The starting design is an 82-residue helical minibinder against a toxin from Coriobacteriia.

Starting binder: DKEELIDEVAKISGHSRRMITLLFFLIAYNENGDISKPVSEEALDRGAKKLEEFYEKMKSGEVEPRQGVIDRINDTLEKLAQ

Target: MNRVFVHPRVAERHPDLSEADVLEARAGCERWAPRLASNDGVAVGFDARRRFVEMVATRSPDGDWLIYHAMTPPSKKVLAEVRLRGR

In silico complex, binder last:
Amino acid sequence: MNRVFVHPRVAERHPDLSEADVLEARAGCERWAPRLASNDGVAVGFDARRRFVEMVATRSPDGDWLIYHAMTPPSKKVLAEVRLRGR
Amino acid sequence: DKEELIDEVAKISGHSRRMITLLFFLIAYNENGDISKPVSEEALDRGAKKLEEFYEKMKSGEVEPRQGVIDRINDTLEKLAQ
Repeated sequence: MNRVFVHPRVAERHPDLSEADVLEARAGCERWAPRLASNDGVAVGFDARRRFVEMVATRSPDGDWLIYHAMTPPSKKVLAEVRLRGR
Repeated sequence: DKEELIDEVAKISGHSRRMITLLFFLIAYNENGDISKPVSEEALDRGAKKLEEFYEKMKSGEVEPRQGVIDRINDTLEKLAQ
């Protein structure tokens, strides 16, 4: 199966969100909304500390996913974006 | 308890436990009032009561279980985005 990585810049920009926090939020996620005209997807999830986390990932040519943006809490834009485009 | 309720909702709706867990946390976050903070125990308790009410509506036929879960997730996301 395809692998999921977290870009180091996420923790650099958001020191309160470690790679492990982001991977936990990703692991419980059932909803990814595609961003049109791109290889990107947007999702929301909940980490082990019960925080609400938004994530943006891009699919590499190898089929792996790279989460290059994450933050808590989600922006209003992301919440609206995942609403109708996810499952 | 909350885990048992999640199991029952997943069973009646045909959705995965992870989907119902997402629904539960979204409802609880809506009860929390401040999405910038971890969801409180009080919000989890209020959210659980609301999920139980939703479950009862599924059992009574007021809510169609499979689509009702999807609709409730989308409605709750809309509320949180305001």

All structures and binding outcomes here are computational estimates, and none has been measured.

The binder's second helix lays F25, L26 and Y29 on a strand surface formed by target F46 and F52, while binder R18 and M19 meet target E30. The following loop rests on target R51 and P73 and makes a backbone hydrogen bond to target R50, which also forms a salt bridge with binder E41. The fourth helix lies along target L79, V82 and R83.

## F25I

Binder F25, in helix 2, rests against target F46. What happens with isoleucine there?

Predicted affinity falls. I25 still meets F46, but binder L80 loses contact with target F52. Isoleucine branches close to the backbone and may fit this helical site poorly.

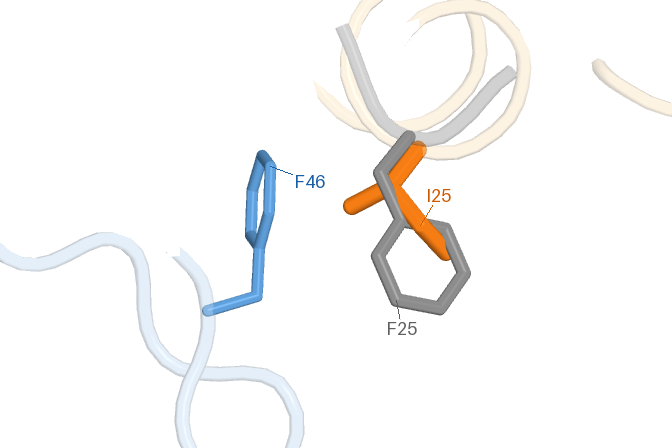
F25I beside target F46, with the old side chain gray, the new one orange and target residues blue. Dashes in these pictures mark polar contacts in a single prediction; some don't hold up in repeat predictions, and the text doesn't count them.

## L77E

In helix 4, binder L77 sits against target V82 and R83. How does glutamate fare?

This candidate is a far poorer predicted binder, with no reliable bound pose. The likely cost is placing a charge against a nonpolar patch.

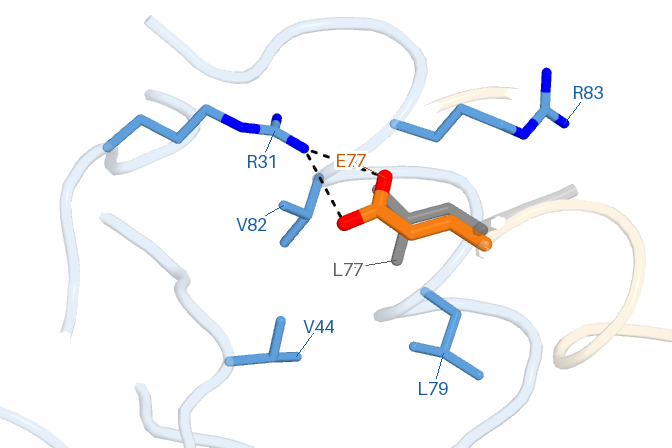
L77E with target V44, L79, V82 and R83.

## Q82V

The binder's last residue, Q82, hydrogen-bonds through its backbone to target K76. What does valine do?

Predicted affinity holds about steady. The valine only grazes K76, and binder L77 and L80 lose target V82 and F52 respectively. Losing the L80 contact therefore seems insufficient to explain F25I.

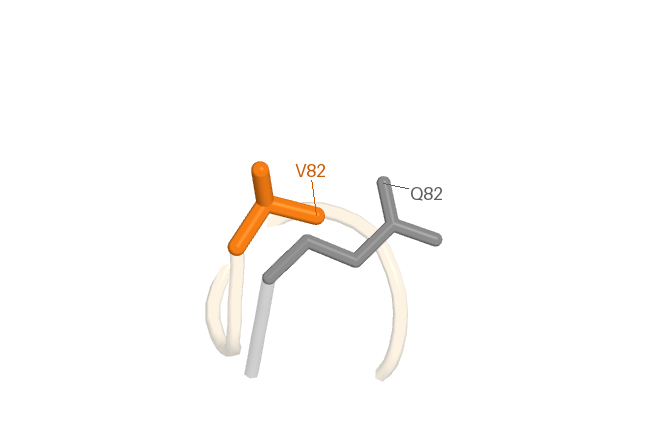
Q82V on the binder.

## L22I

Binder L22, in helix 2, only brushes target F46. Does isoleucine change anything?

The candidate is a comparable predicted binder. I22 settles against F46 while binder L80 leaves target F52, possibly an even trade.

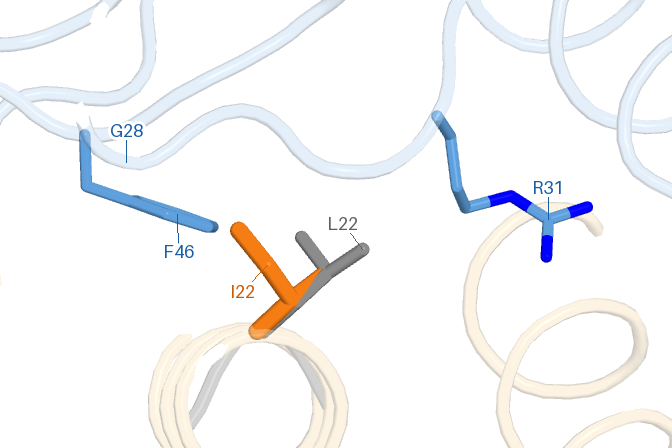
L22I with target G28, R31 and F46.

## E78Y

Binder E78 leans on target R83 from helix 4. What follows if it becomes tyrosine?

Predicted affinity hardly moves. Y78 finds no lasting partner on the target, suggesting that the original contact contributes little.

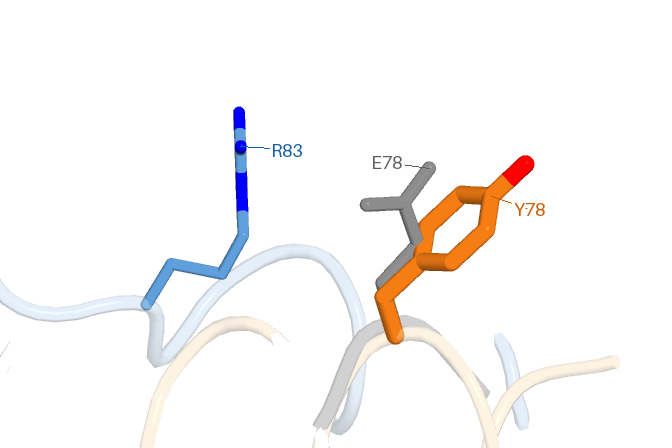
E78Y with target R83.

## Q82M

What if methionine replaces the binder's terminal Q82, whose backbone bonds to target K76?

Predicted affinity stays level. The hydrogen bond survives, as it needs no particular side chain.

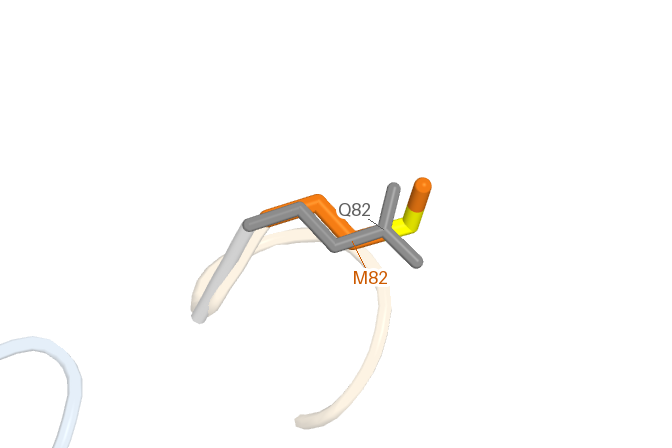
Q82M on the binder.

## R18S/E64K

Binder R18, in helix 2, bonds to the backbone of target A27 and touches target E30, while binder loop residue E64 has no steady target contact. How do serine and lysine compare?

Together they leave predicted affinity about the same. S18 keeps the E30 contact without the hydrogen bond, and K64 remains unengaged. That bond appears dispensable, though the mutations could offset each other.

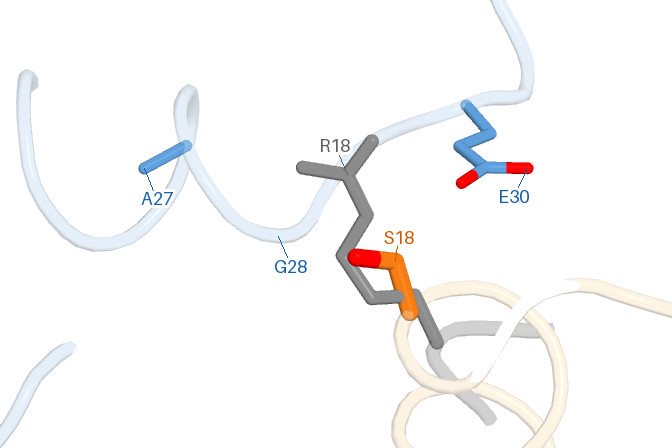
R18S with target A27, G28 and E30.

## L22K

Binder L22 lies just within reach of target F46. What does lysine do here?

The result is a similar predicted binder. K22 skims target V44 and F46, binder Y29 and P38 gain packing against target R50, and the terminal bond to target K76 disappears. Lysine's flexibility may keep its charge in water.

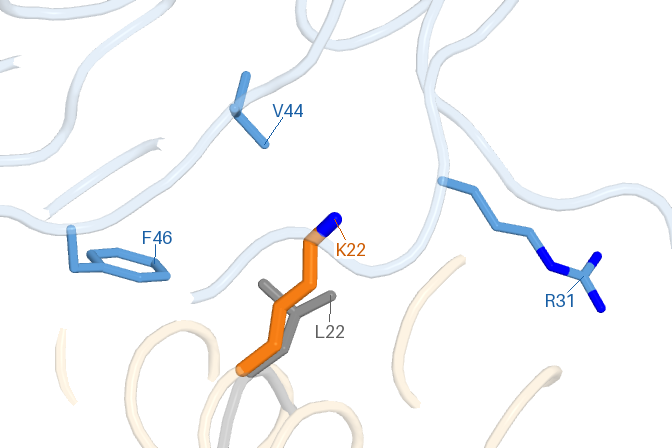
L22K with target R31, V44 and F46.

## L77F

How does phenylalanine compare with binder L77 against target V82 and R83?

Predicted affinity is essentially unchanged, leaving the start as the best design so far. F77 keeps both contacts and adds target V44 and L79. Taken with L77E, this suggests that nonpolar character matters more here than size.

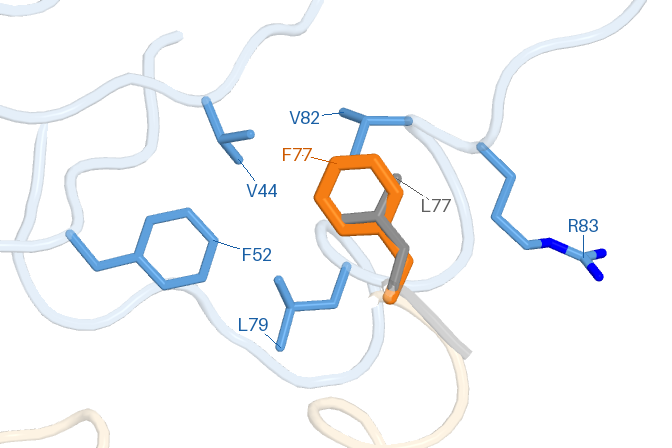
L77F with target V44, F52, L79, V82 and R83.

## F25L

What happens when leucine takes the place of binder F25 against target F46?

Predicted affinity rises sharply, and F25L is carried forward. L25 still meets F46, which binder V39 now reaches too, while binder I35 loses target P73. Leucine is smaller than phenylalanine and branches farther out than isoleucine, so its shape may let helix and loop close around F46.

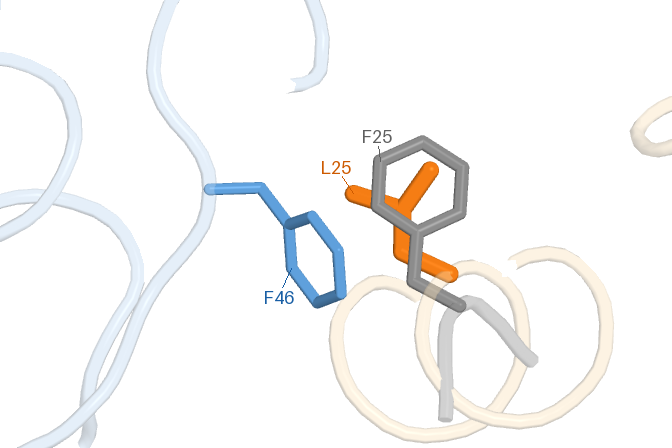
F25L with target F46.

## Y29A/E41D

In the F25L design, binder Y29 in helix 2 touches target F46 and F52, and binder E41 in helix 3 pairs with target R50. What comes of shortening both?

This is a better predicted binder, and both mutations are kept. A29 touches only F46, and D41 preserves the salt bridge. Binder I35 and S36 gain contact with target P73, while the terminal bond to target K76 is lost. Removing tyrosine's bulk may let the loop settle, although this candidate alone cannot separate the two mutations.

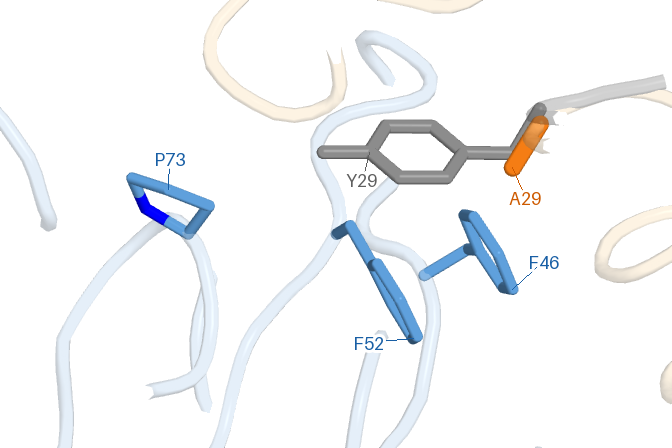
Y29A with target F46, F52 and P73.

## R72Y

Binder R72, in helix 4, has no stable contact with the target. Does tyrosine make a difference?

Predicted affinity roughly matches that of the best design so far. Y72 also stays unengaged, which probably explains the result, though binder I70 picks up target R87.

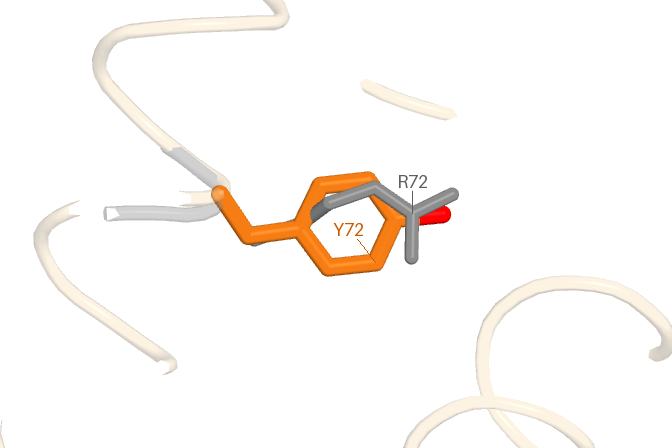
R72Y on the binder.

## I35Y

Binder loop residue I35 lies against target F52 and P73. How does the larger tyrosine fare?

It gives an equivalent predicted binder. Y35 keeps those partners and extends to target P74 and L79, but binder R66 now sits near target R87. Repulsion between these arginines might cancel the added packing.

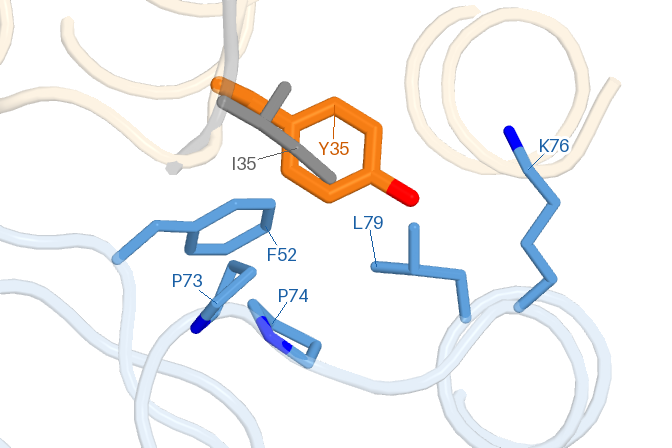
I35Y with target F52, P73, P74 and L79.

## R18L

Binder R18 now touches target G28 and E30 and bonds to the backbone of target A27. What does leucine do?

Predicted affinity scarcely shifts. L18 only brushes those residues, again suggesting that arginine is optional here.

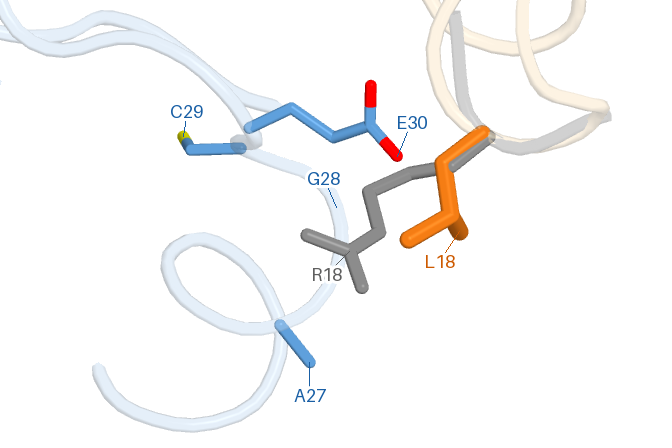
R18L with target A27, G28, C29 and E30.

## L26F

Binder L26, in helix 2, contacts target F46 and F52. What happens with phenylalanine?

Predicted affinity rises, and L26F joins the best design so far. F26 retains both partners and reaches target V44, while binder R18 gains target C29. The larger ring probably fills this aromatic, nonpolar patch more completely.

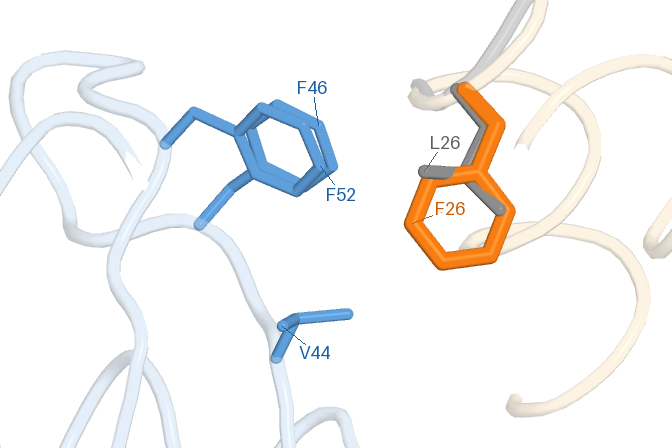
L26F with target V44, F46 and F52.

## N74M

Binder N74 rests on target R83 from helix 4. How does methionine compare?

The candidate is about as good a predicted binder. M74 keeps the R83 contact, while binder S16 loses a hydrogen bond to target E30 and binder R18 loses target C29, apparently at little cost.

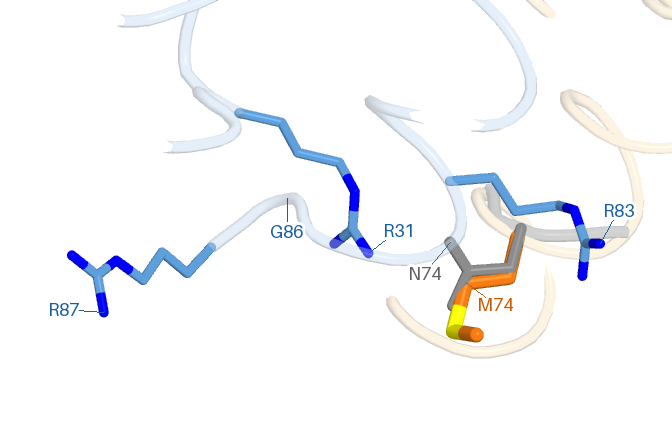
N74M with target R31, R83, G86 and R87.

## D41E

Binder D41 forms a salt bridge with target R50. What if it returns to glutamate?

Predicted affinity is about the same, and D41 stays. Either acid makes the bridge, which points to Y29A as the likely source of the gain from Y29A/E41D.

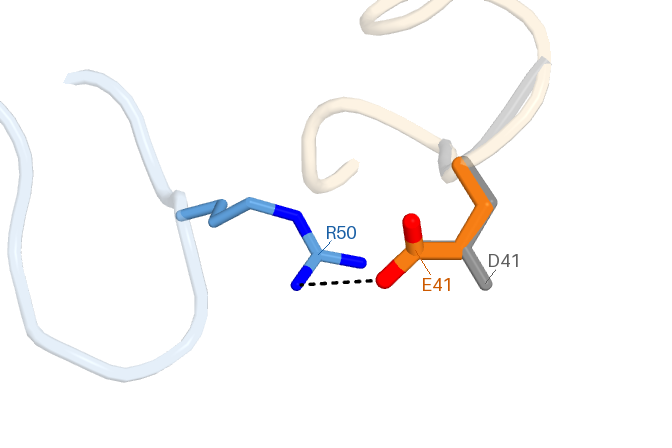
D41E with target R50.

## The best design and what the target wants

The best design overall carries F25L/L26F/Y29A/E41D and is a far better predicted binder than the start, with a confidently modelled interface.

Final binder: DKEELIDEVAKISGHSRRMITLLFLFIAANENGDISKPVSDEALDRGAKKLEEFYEKMKSGEVEPRQGVIDRINDTLEKLAQ

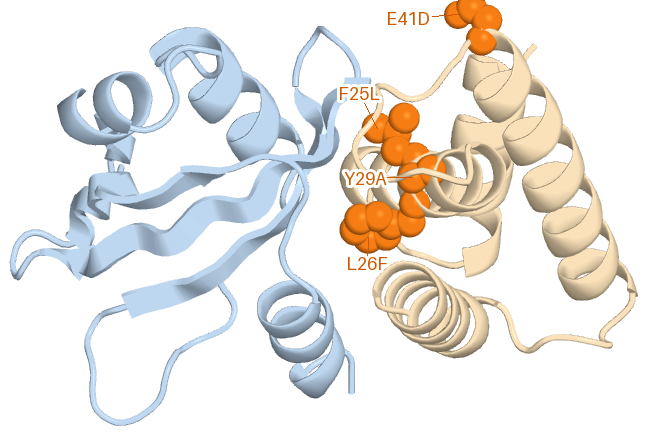
The final complex, with the target pale blue, the binder pale orange and side chains that differ from the start as orange spheres.

The predictions favor a closely fitted nonpolar face on helix 2 against target V44, F46 and F52: leucine at binder position 25, phenylalanine at 26 and probably a small residue such as alanine at 29. Binder position 77 suits leucine or phenylalanine against target V82 and R83. Target R50 is held by the backbone of binder V39 and by either acid at 41, although no candidate tests removing that charge.

Binder positions 18, 22, 35, 72, 74, 78 and 82 tolerate the mutations tried, and extra contacts alone do not reliably raise predicted affinity. The predictions argue against isoleucine or phenylalanine at binder position 25, and strongly against glutamate at 77.